Scientist: The target is a nucleoid-associated protein of the YbaB/EbfC family from Chloroflexota, possibly just one domain of it: MSRQKNKPNKLSKGAGGIKGKFKQIQQLKQMQEEMKKTRSALAKEVVTVVSSEGGVTIEITGDQRVENILISKEFFASVDAKSLEDVLVKSVNEAIEQSQSLAASRLEKLTSGLGLGLS

The starting binder is a nanobody, numbered sequentially rather than by an antibody scheme: QVQLQESGGGLVMTGGSLRLSCAVSGRTLNEAAYAWFRQAPGKEREFVSGMRLFDDRTYSADSVKDRFTISRDKTKNTVYLQMNSLKPEDTAVYYCAASKVMIRTAGGVILRDLYWGQGTQVTVSS

Predicted complex (target, then binder):
């Protein structure tokens, strides 16, 4: 019922119809499955980051699980608790940022492969 | 900041060997990996071999894994690339690199936050 331009062909097939609804459901299922595969792959990938001061190494997975924190004996002997705490905060946050960047890059590849273009 | 200087490049015959050296100086405690990359004329710079410094585990590109070996001498702060069974397609400028971030994936190794040396030319002739 367009008053501006009468379109007797309001039998819009496909748009909002049963076939269009099935296509949207199939696309959502495919995206969900690819995201599950991506998350599983990221969980097995390991990012190694060393503190800017040196002496602290963080291993973190691509899904942001810290797997290991390594403090060299030399660095440990050279700092007090406050200095170590400050370095750990910086190092863990850098590791998280690197893990998030890896995940974002993987999602960009996924959406480019599907033609969706997520950021 | 870390400083890197390569040496040991040159002309070598097919089937020959070379050992590249990379002198590492400056702030060296904040690196996750050392690596070698190469760039042939008209091609992008590509990963050759790398070493995770925390445990000295090494990783190499498939094209060189049976022929090239990365190693280091901690007392001299020097990284090496032993190149054996050289082929003309190995002709490139070889770069030493240091990386603050190393990512181990199923498909290989990704390095981020790289610092580069100036490069050394390797030419393999027939």

Where does it sit?

Colleague: Every structure and outcome here is computed, and none is measured. The site spans a target strand from V46 to V50, the loops at either end, neighbouring strands carrying E59 and L70, and a helical face including E94, Q98 and L102. The binder's CDR3 runs along that first strand, with M102 and R104 pairing backbones with target T48 and V46. CDR1 meets the loop at target S52, and CDR2 reaches target T48, E59 and L70.

Scientist: True or false: with K100W in CDR3, the binder no longer binds as well as the starting design.

Colleague: True, it is predicted to bind less well. The lysine only grazes target T48, V49, V50 and S52. Tryptophan gains a backbone hydrogen bond with V50, but its ring finds no close packing. Losing the positive charge or adding rigid bulk may outweigh that bond, so the starting sequence remains the working design.

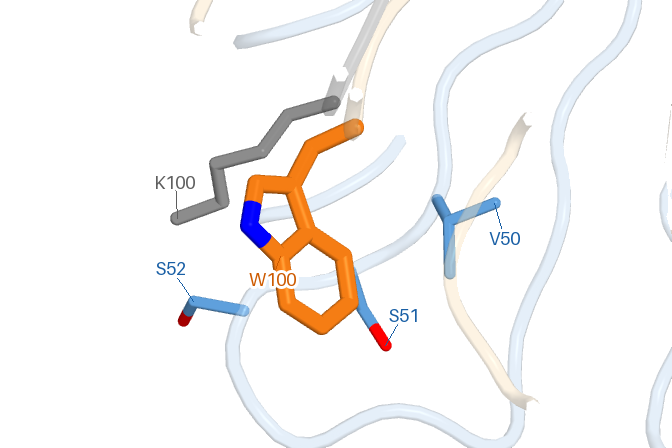
K100W beside target V50, S51 and S52, with the old side chain gray, the new one orange and the target's residues blue. Each close-up shows one of several predicted models, with close polar atoms joined by dashes; only those that persist from model to model count as bonds in the text.

Scientist: Would N30Y in CDR1 count as an affinity-maturing mutation?

Colleague: No, predicted affinity stays about flat. Asparagine touches target S52 and hydrogen-bonds to its backbone. Tyrosine gives up the bond and lies across S52, E53 and G54, while binder R112 loses its bond to the target's Q98 backbone. The gains and losses may cancel, and N30 stays.

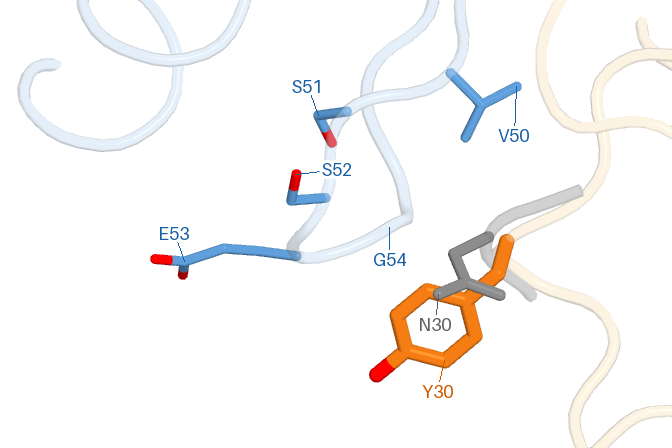
N30Y with the target loop from V50 to G54.

Scientist: Up, down or flat: binding after A106Q in CDR3?

Colleague: Flat, by prediction. Alanine just brushes target E45. Glutamine extends toward A41 and K44 too, but touches them only lightly, and binder R104 eases off target V46. Extra reach seems to earn nothing here, so the alanine is kept.

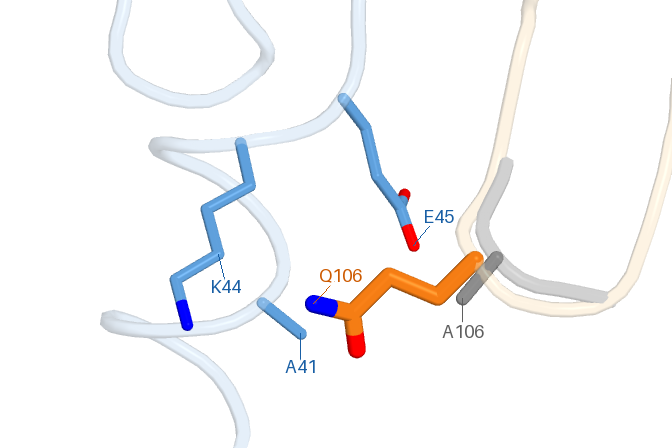
A106Q near target A41, K44 and E45.

Scientist: Does R52H in CDR2 sacrifice binding strength?

Colleague: No, modelled strength is roughly preserved. Arginine rests against target T48 and forms a salt bridge with E59. Histidine keeps only the T48 contact, and binder N30 loses its hydrogen bond. That suggests this particular salt bridge is dispensable. The working design is unchanged.

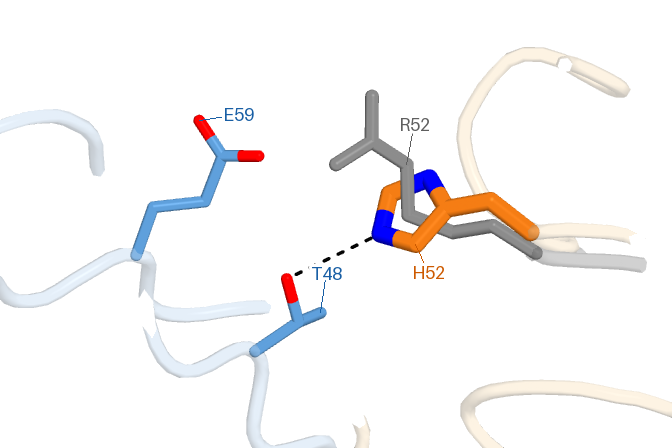
R52H with target T48 and E59.

Scientist: Suppose I say R112S in CDR3 would impair recognition of the target. True?

Colleague: Not true; recognition is predicted to improve. Arginine hydrogen-bonds to target Q98 and S101, whereas serine has no lasting contact. Elsewhere, binder R104 gains a salt bridge with target E59 and binder L29 settles against E53, though N30 loses its hydrogen bond. Perhaps the long side chain was holding the loops in a less favorable position. This variant becomes the working design.

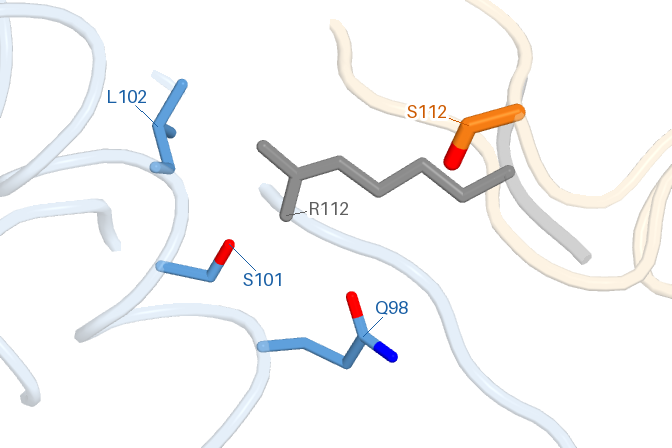
R112S opposite target Q98, S101 and L102.

Scientist: True or false: R104K in CDR3 leaves the binder weaker than the working design.

Colleague: True, and the predicted loss is large. Lysine keeps the backbone bond with target V46, but loses both the packing against it and the E59 salt bridge. Binder L29 also leaves target E53. Charge alone is evidently insufficient; arginine's longer reach and broad guanidinium group probably matter. R104 stays.

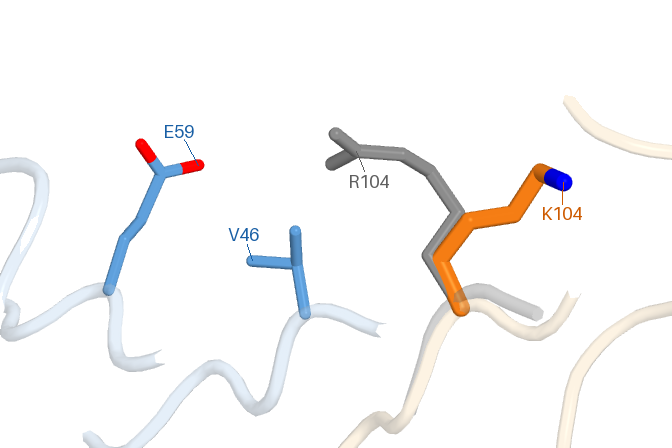
R104K with target V46 and E59.

Scientist: Would K100R mature affinity?

Colleague: Yes, computed affinity rises. Where lysine only skims the strand, arginine hydrogen-bonds to target V50's backbone through both main chain and side chain, nestles against V50 and S52, and forms a salt bridge with E94. Binder N30 regains its bond and A106 gains one to target E45, though some packing by L29, N30 and R104 is lost. Tryptophan also made the main-chain bond, so the benefit likely comes from arginine's side chain linking strand and helix. It joins R112S in the working design.

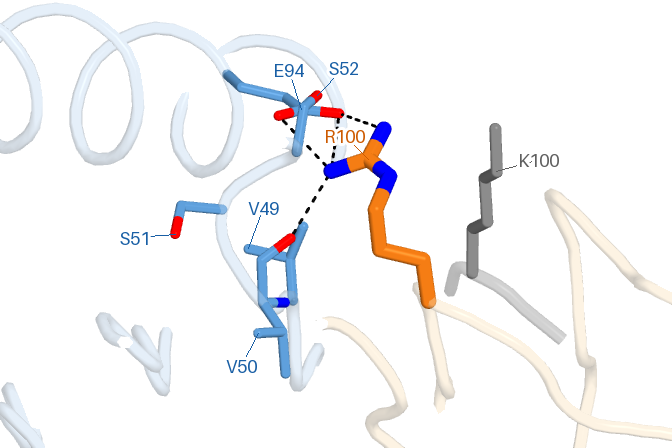
K100R with target V49 through S52 and E94.

Scientist: Is binding up, down or flat after N30T?

Colleague: Predicted to be flat. Threonine drops the hydrogen bond to target S52 and sits loosely along that loop. Its neighbour L29 moves against target G54 and pairs backbones with G55, which may compensate. The working design keeps N30.

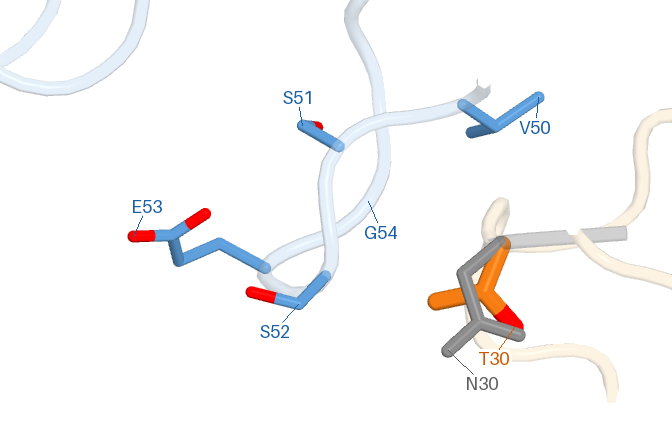
N30T alongside target V50 through G54.

Scientist: Does L29W, also in CDR1, cost binding strength?

Colleague: Yes, predicted strength falls. Leucine has only glancing contact with target V50, G54 and G55, and tryptophan makes no persistent contact at all. So small a change in contacts hardly explains the drop, though the big ring might disturb CDR1's shape. The mutation is dropped.

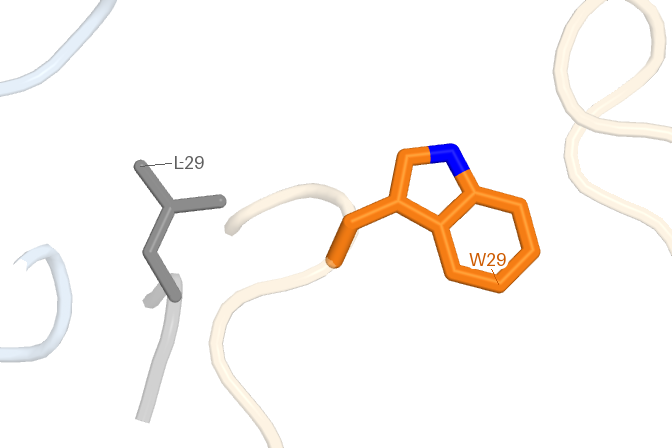
L29W, with the old binder laid onto the new pose and no target residue near enough to be drawn.

Scientist: R52Y would impair recognition. Is that true?

Colleague: No, modelled recognition improves. Tyrosine keeps arginine's packing against target T48 and replaces the salt bridge with hydrogen bonds to T48 and E59. Binder F54 gains contact with target V50 and T57, and R104 returns to V46. With R104 already pairing with E59, a neutral ring that can hydrogen-bond may fit better than another positive charge. R52Y is carried forward.

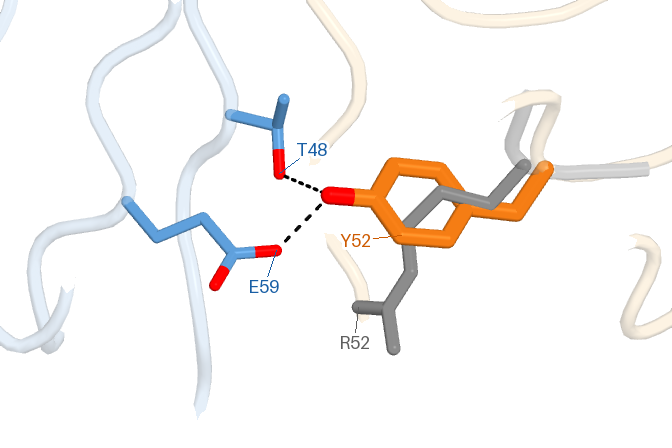
R52Y with target T48 and E59.

Scientist: True or false: the binder does less well with R104G.

Colleague: True, it is predicted to do far worse, and no reliable bound arrangement emerges, so its contacts can't be read. Glycine removes the side chain that lay against target V46 and reached E59, and it may also loosen the paired backbone. The arginine is retained.

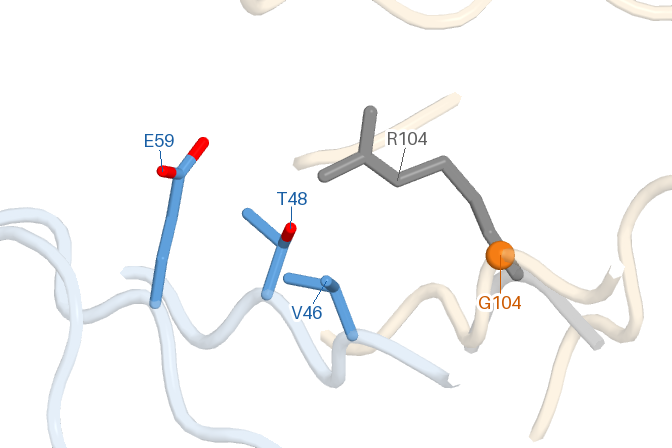
R104G with target V46, T48 and E59.

Scientist: Is Y52H an affinity-maturing mutation?

Colleague: No, expected affinity is about level, and tyrosine stays. Histidine here reproduces the packing against target T48 and the hydrogen bonds to T48 and E59. Binder F54 gains contact with T48 as R104 loses its packing against V46. Histidine lacked those hydrogen bonds in the earlier variant, so its fit seems to depend on the rest of the binder.

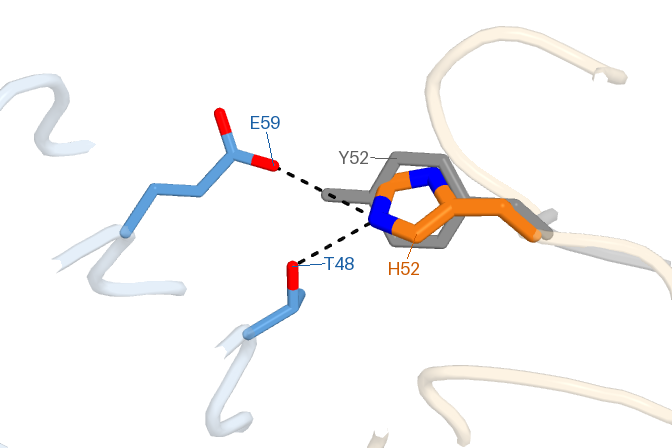
Y52H with target T48 and E59.

Scientist: Which way does binding go after L29T: up, down or flat?

Colleague: The prediction is flat. Like leucine, threonine only skirts target V50, G54 and G55, and it adds a faint touch on E53. The position appears to accept a smaller side chain more readily than a bulky one. L29 remains.

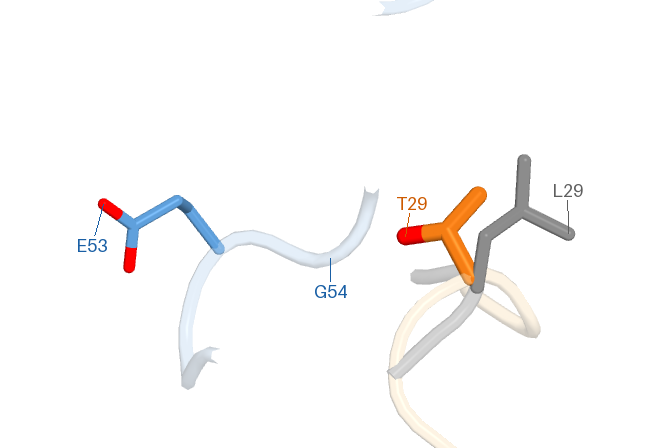
L29T near target E53 and G54.

Scientist: Does Y52D give up binding strength?

Colleague: Yes, a great deal in the prediction. Aspartate loses tyrosine's hydrogen bonds and packing, and puts a negative charge beside target E59. Binder F54 also comes away from V50 and T57. Repulsion and lost contact probably both contribute, so the working design keeps Y52.

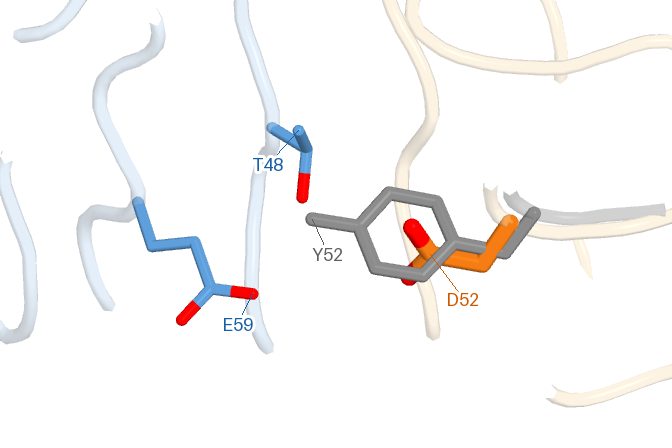
Y52D with target T48 and E59.

Scientist: Take the claim that V101G in CDR3 would impair recognition. True?

Colleague: True, predicted recognition is severely impaired. Valine sits against target V49, whereas glycine merely grazes T48. CDR2 shifts toward target T57, L70 and I71, but binder Y52 loses its bond to T48, F54 leaves V50, and N30 loses its bond to S52. Valine likely supplies both hydrophobic contact and a strand-friendly backbone, and it is kept.

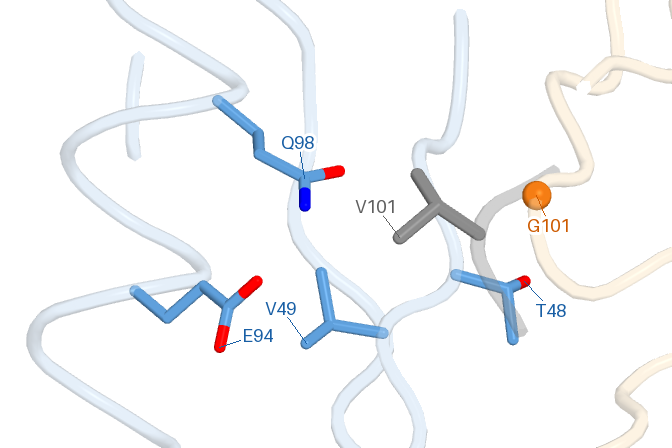
V101G with target T48, V49, E94 and Q98.

Scientist: So which design comes out best?

Colleague: The one with R112S, K100R and R52Y, which is predicted to bind far better than the start and has a confidently modelled interface: QVQLQESGGGLVMTGGSLRLSCAVSGRTLNEAAYAWFRQAPGKEREFVSGMYLFDDRTYSADSVKDRFTISRDKTKNTVYLQMNSLKPEDTAVYYCAASRVMIRTAGGVILSDLYWGQGTQVTVSS

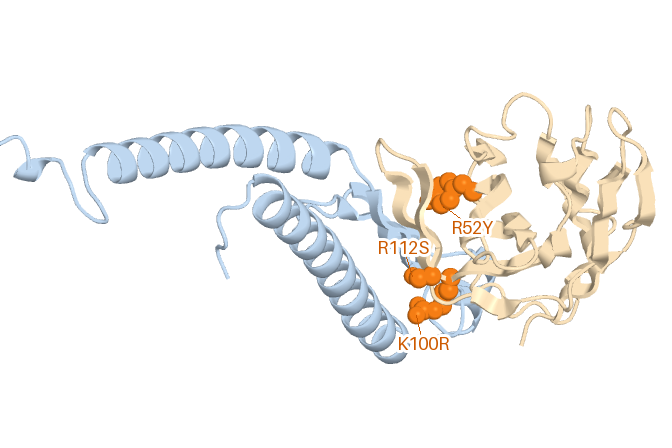
The whole final complex, with the target pale blue, the binder pale orange and the side chains that differ from the start as orange spheres.

Scientist: What does this target want from a binder?

Colleague: The predictions favor a CDR3 that pairs its backbone with target V46, T48 and V50, held by arginines at binder positions 100 and 104 that reach target E94 and E59. Between them, valine at 101 covers target V49, and I103, never varied, meets V47 and L102. Binder position 52 suits a hydrogen-bonding ring, tyrosine or histidine, beside F54's hydrophobic contacts. Small serine is preferred to arginine at 112, while 30 and 106 tolerate the substitutions tried. The predictions disfavor a negative charge at 52, glycine at 101 or 104, tryptophan at 29 or 100, and lysine in place of either anchoring arginine.